Side-chain substitutions in a minibinder against an MmcQ/YjbR family protein

The target was an MmcQ/YjbR family DNA-binding protein from an Actinomycetes bacterium. The site spanned strands, loops and helices, where aromatic side chains lay among arginines and lysines.

Target sequence: MADWDAVRKLGLAYPEVEESTTYGQPGLRVRRKLFAWMSPSEVGALCIRVDPDEKELLLESNADAYFTTPHYANYPALLVRFEHIGRDELAKRIEDAWLLRAPKRVVAEFLAEKMKHAGIEPATSGQRSEPGRLPRAAG

Starting binder, a helical minibinder of 91 residues: SRMVRALRRAERLAREALRAYRRTGDRREFRRRMEEIWDELERVEREAQEIDEKIIFHPGLFTEEEKREIFRIMYFLDRVIDIAMDIYELV

Predicted structure:
């Protein structure tokens, strides 16, 4: 059965991720943006950031693993029961949450590095002469 | 309300820069305007994360209407940054 230790290990493999404690709950952040955390009210449940359109599909497709509460009704997050989610599915949810919260530049660099290690040269069209200096989008 | 005021100020600044770009298509001018407000946007990004966490961990601190406005502004700022990144890559 997965637990927070599994979530921590999965998430820390991604660029710019750090673990933190917020109001007594462990969480993962990318560039200060929380994308996975333990629920303060649903004891033992994992909260993850999710695309609002995908949230509905996940709730319908795997109601044993995924649920929501009135508190999260208007928030792009989903609760997960560890005992009902497989490791591959959990890894996918953590990756998707990171992709949603990470700055586009960080994601682009990650994908370029991933392609380089797989022996695929990244596309270089649209080359930039300087790193992006624009602020990260709020939430 | 101080938190919401900071978000609204950042929205106004970013919207002004974006509106000027939509009018002229001038990528260099857009870059210059964004660079002028860079420090303010970084400060507001930090404050936005604090607001997001308060929504998560303090049920009832914000009304549903306030949550919707906060999320709308945060989503808009995300969109402006995405546009700016695309423009920088084309320059």
């Amino acid at each position: 059965m997965a637990d927070w230790d599994a979530v921590r290990k999965l998430g820390l493999a991604y660029p710019e991720v750090e673990e933190s404690t917020t109001y007594g709950q462990p969480g993962l952040r990318v560039r200060r943006k929380l994308f996975a955390w333990m629920s303060p009210s649903e004891v033992g449940a994992l909260c993850i950031r999710v695309d609002p359109d995908e949230k509905e599909l996940l709730l319908e497709s795997n109601a044993d693993a995924y649920f929501t509460t009135p508190h999260y009704a208007n928030y792009p997050a989903l609760l997960v029961r560890f005992e009902h989610i497989g490791r591959d599915e959990l890894a996918k949810r953590i990756e998707d949450a990171w992709l949603l919260r990470a700055p586009k530049r960080v994601v682009a660099e990650f994908l370029a590095e991933k392609m380089k290690h797989a022996g695929i040269e990244p596309a270089t069209s649209g080359q930039r002469s300087e790193p992006g200096r624009l602020p990260r989008a709020a939430g | 309300s101080r938190m919401v005021r900071a978000l609204r100020r950042a929205e106004r600044l970013a919207r002004e820069a974006l509106r000027a770009y939509r009018r002229t298509g001038d990528r260099r001018e857009f870059r210059r305007r964004m660079e002028e407000i860079w420090d303010e946007l970084e400060r507001v990004e930090r404050e936005a994360q604090e607001i997001d966490e308060k929504i998560i961990f303090h049920p009832g601190l914000f009304t549903e209407e306030e949550k919707r406005e906060i999320f709308r502004i945060m989503y808009f700022l995300d969109r402006v940054i995405d546009i700016a990144m695309d423009i920088y890559e084309l320059v």

All structures and outcomes here were computed rather than measured, with each substitution judged by its modelled interface. Each candidate was made from, and compared with, the reference, meaning the best design up to that point.

The first candidate, D52→K in the binder's second helix, was predicted to be strongly deleterious. The aspartate had formed salt bridges with target R49 and R101, and had both hydrogen-bonded to and rested against target Y75. With lysine, the binder could not be placed reliably, probably because a positive charge now faced two arginines.

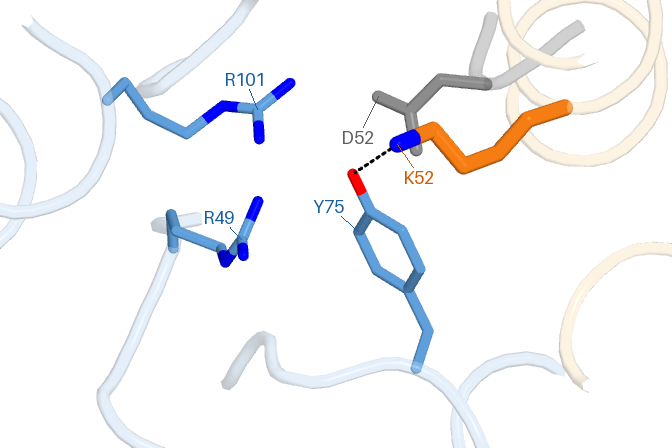
Binder D52→K with target R49, Y75 and R101, showing the old side chain in gray, the new one in orange and target residues in blue. Here and below, any dashes link polar atoms that lie close in one sampled model; the text follows the consensus of the predictions, so the two can differ.

H58→P, in the loop after that helix, came out neutral in the prediction. Proline kept the histidine's packing against target Y23 but lost its hydrogen bond. The binder shifted, and its I56 gained a backbone hydrogen bond to target Y72, which may have compensated. Neutral substitutions such as this were not carried forward.

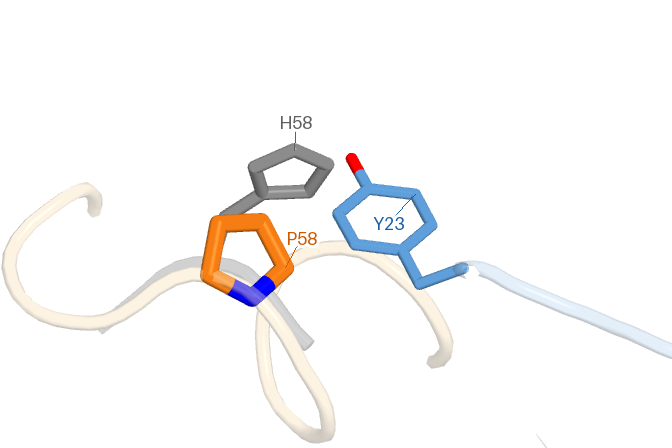
Binder H58→P beside target Y23.

In the binder's third helix, A84→K made no appreciable predicted difference. The alanine's contact with target L134 disappeared, and as the binder moved, its W38 left target L134 and P135 and its D82 lost a salt bridge to target K104. A new bridge from binder E89 to target R105 may have offset these losses.

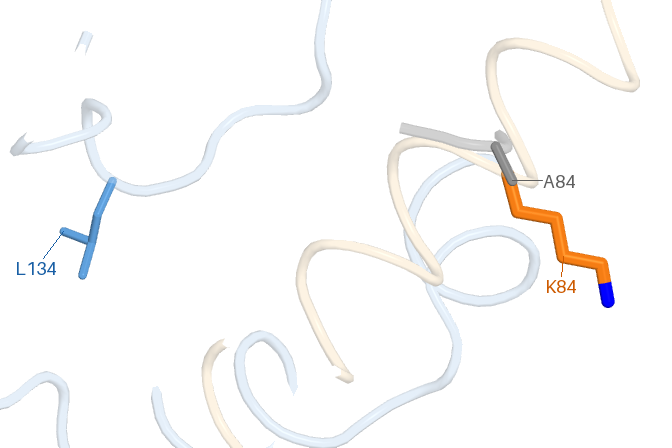
Binder A84→K with target L134.

L41→G, in the second helix, was predicted to be neutral. Neither residue made lasting contact with the target, although the binder shifted and lost the bridge between its D82 and target K104.

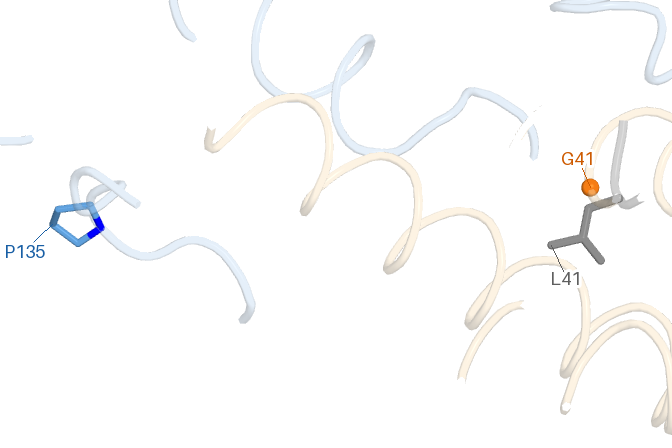
Binder L41→G with target P135.

The substitution D82→E, in the third helix, left predicted binding essentially unchanged. The longer glutamate kept the charge but neither packed against target K104 nor paired with it, suggesting that this interaction contributed little.

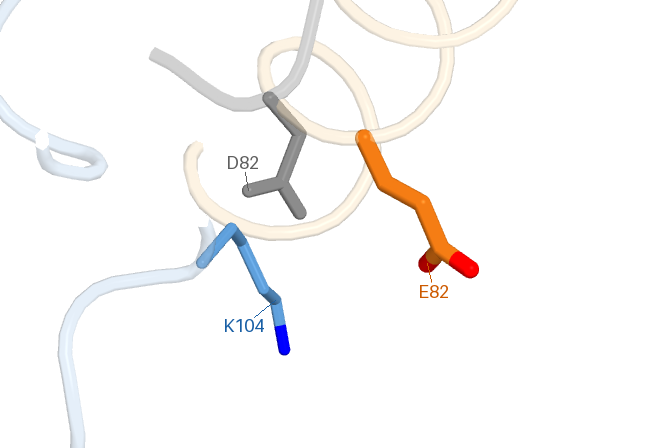
Binder D82→E with target K104.

D52→L, in the second helix, was predicted to be deleterious. The aspartate's links to target R49, R101 and Y75 gave way to a complex too uncertain to interpret. Leucine is roughly similar in size but uncharged, so this result and the one for lysine pointed to a need for the carboxylate itself.

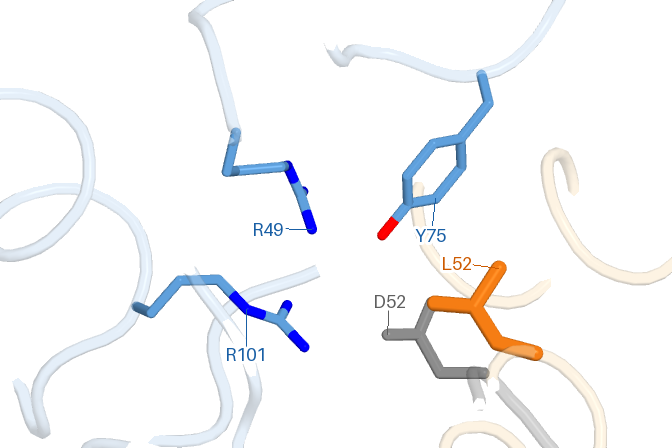
Binder D52→L among target R49, Y75 and R101.

For M74→V, in the third helix, the prediction was neutral. Neither side chain engaged the target consistently. The binder settled differently and its W38 lost contact with target P135, at no evident cost.

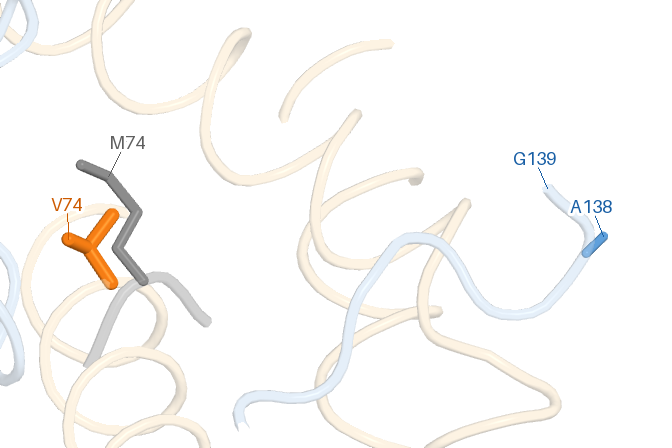
Binder M74→V with target A138 and G139.

W38→F, in the second helix, was predicted to be beneficial, and this candidate became the reference. Tryptophan had lain against R133, L134 and P135 in the target's C-terminal tail, and phenylalanine kept the latter two. The binder repositioned so that its E35 met target R136 and A137 and its E42 formed a salt bridge with target R136. The smaller ring may have let the helix fit the tail better.

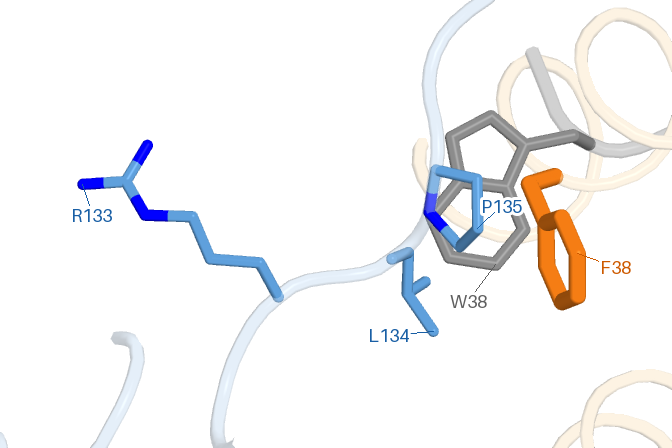
Binder W38→F with target R133, L134 and P135.

A charge reversal in the same helix, E35→R, had a neutral predicted effect. Glutamate had contacted target P135, R136 and A137, whereas arginine only grazed A137. Binder E89 gained contact with target R128, perhaps balancing the loss.

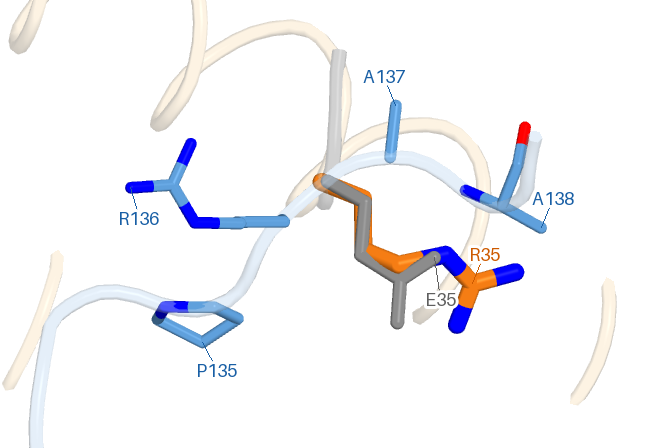
Binder E35→R with target P135, R136, A137 and A138.

The candidate carrying F57→K, at the end of the second helix, was predicted to be deleterious. The phenylalanine had nestled among target T22, Y23, Q25, L34, W37 and P40, of which lysine reached only Y23. Binder I56 also lost its backbone hydrogen bond to target Y72, and binder H58 its packing against target Y23, although binder Q49 gained contact with target R32. This largely nonpolar pocket probably suited a broad ring better than a flexible, charged chain.

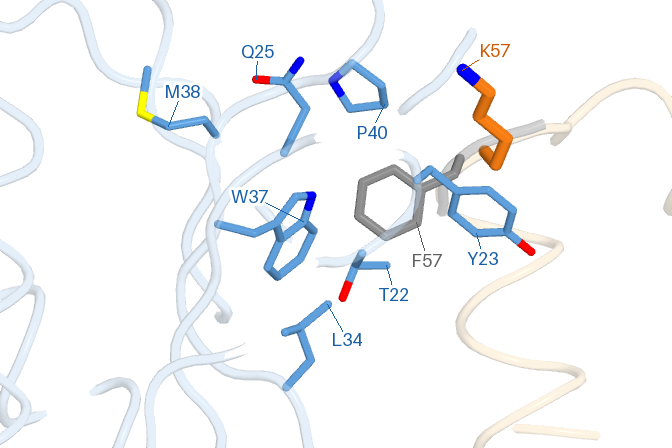
Binder F57→K among target T22, Y23, Q25, L34, W37 and P40.

Q49→E, in the second helix, brought a predicted benefit and was carried forward. In the reference, glutamine had simply leaned on target K33. Glutamate kept that contact and added a salt bridge to target R101, while binder E53 lost contact with target L34. Adding a negative charge with little change in shape plausibly suited this basic patch.

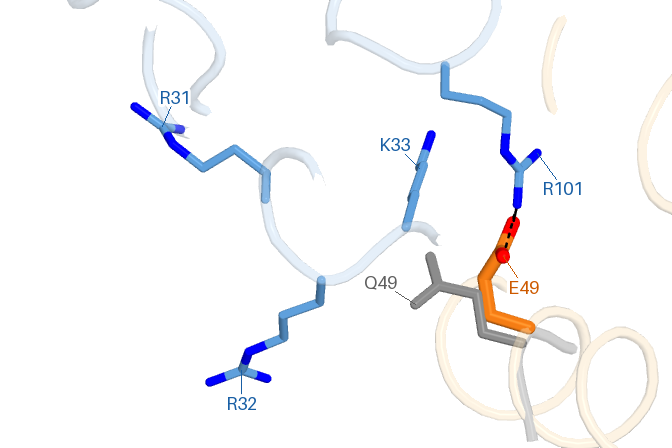
Binder Q49→E with target R31, R32, K33 and R101.

One helical turn along, E53→Y was predicted to be highly deleterious. Glutamate had formed a salt bridge with target R29. Tyrosine instead hydrogen-bonded to R29 and to the backbone of target R32, and packed against target R29 and L34, while binder I56 lost its backbone bond to target Y72. The new contacts apparently could not replace the charge pair and that bond, so a busier interface was not necessarily a better one.

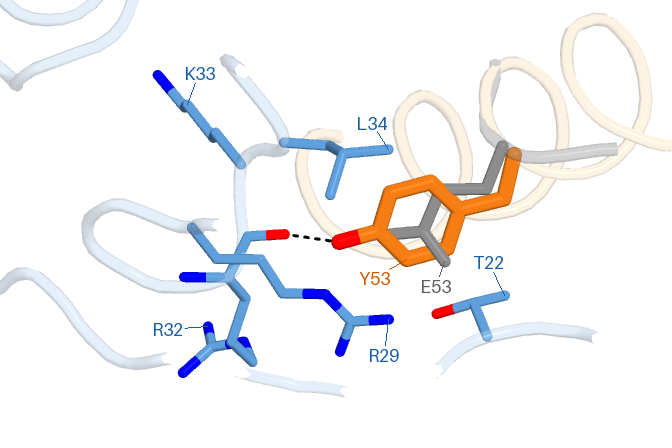
Binder E53→Y with target R29, R32 and L34.

The loop substitution H58→L was beneficial in the prediction and joined the reference. By this stage histidine packed against target Y23 without a hydrogen bond, and leucine did the same, so the contacts alone did not explain the gain. Leucine may have offered the ring a better nonpolar surface than histidine or the compact proline, though proline was tested in an earlier background.

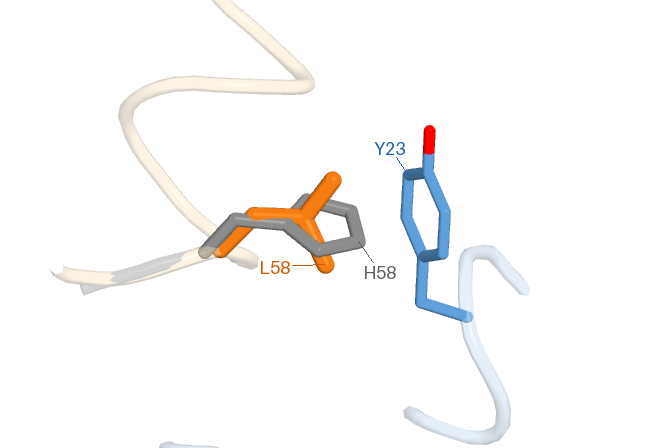
Binder H58→L beside target Y23.

A deleterious effect was predicted for Y88→L, in the third helix. Tyrosine had rested on target P135, while leucine found no stable partner. Binder E35 also lost its contacts with target P135, R136 and A137, although binder I56 gained one with target Y75. The large ring may have helped hold the tail against the binder.

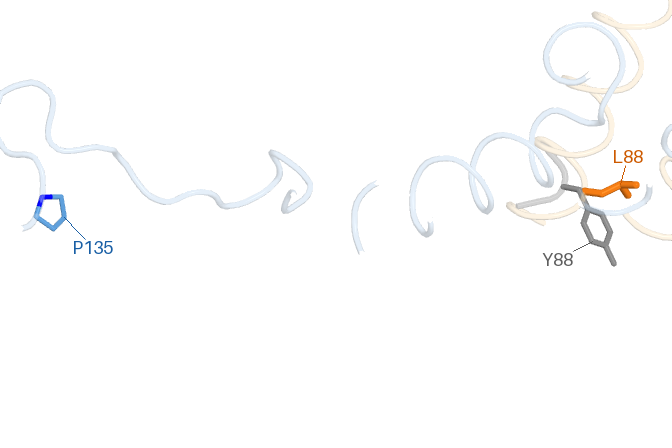
Binder Y88→L with target P135.

E35→R was tried again in the second helix, now alongside binder E49 and L58, and was predicted to be deleterious. Here glutamate had touched target P135, R136 and A137 and also hydrogen-bonded to the A137 backbone, and arginine kept none of this. Binder I56 gained contact with target Y75 as binder K67 lost it. The glutamate's additional hydrogen bond may explain why a previously neutral substitution now carried a cost.

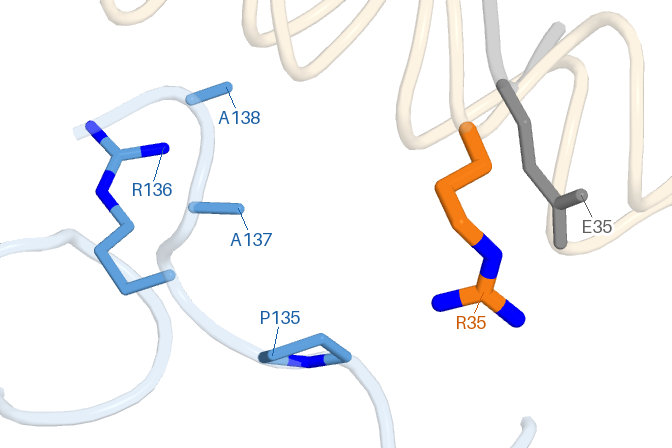
Binder E35→R shown with target P135 through A138.

F71→L, in the third helix, was predicted to be beneficial and was kept. Phenylalanine had contacted target P52 and P76, whereas leucine lay against target Y75 and P76. The smaller, branched side chain may have fitted this target loop more closely.

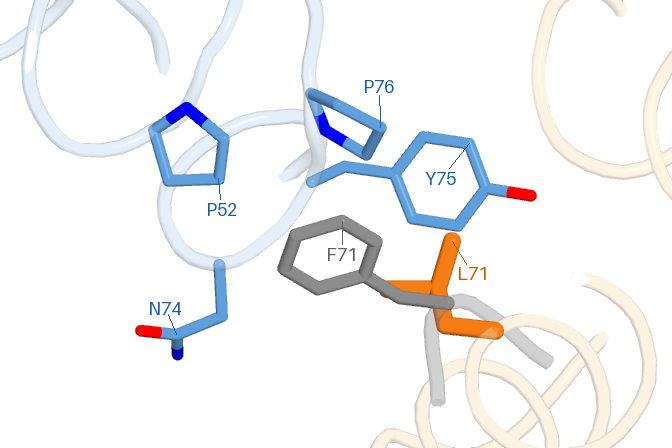
Binder F71→L with target P52, N74, Y75 and P76.

The best design overall combined W38→F, Q49→E, H58→L and F71→L. It was predicted to be far better than the start, and its interface was modelled with confidence.

Final sequence: SRMVRALRRAERLAREALRAYRRTGDRREFRRRMEEIFDELERVEREAEEIDEKIIFLPGLFTEEEKREILRIMYFLDRVIDIAMDIYELV

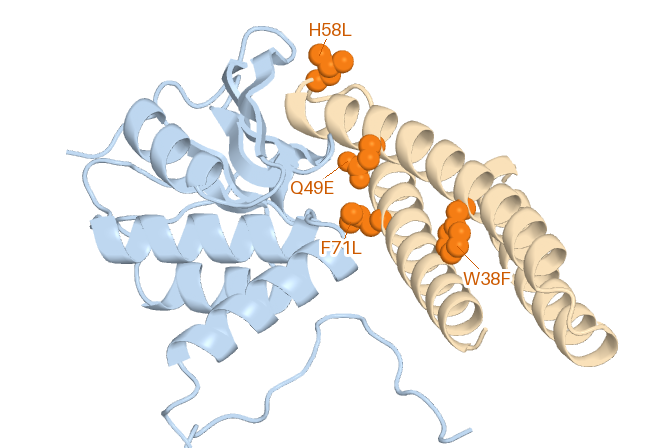
The whole final complex, with the target in pale blue, the binder in pale orange and the side chains that differ from the start as orange spheres.

Taken together, the predictions favored acidic side chains along the binder's second helix, facing the target's basic residues: D52 against target R49 and R101, E53 against target R29, and E49 against target R101. Beside these they favored nonpolar packing, with binder F57 in the pocket around target Y23, L34 and W37, a leucine at binder position 58 on target Y23, and another at 71 on target Y75 and P76. Binder I55 and I56 supplied further packing and backbone hydrogen bonds, but were never varied.

Toward the target's tail, the predictions preferred phenylalanine at binder position 38, tyrosine at 88 and, depending on background, glutamate at 35. Tail contacts were absent from the final modelled interface, however, so the reasons for those preferences were less secure. The substitutions tried at binder positions 41, 74, 82 and 84 mattered little. The changes to avoid, according to the predictions, were above all the loss of the carboxylate at binder position 52 or 53, along with a lysine in place of the ring at 57.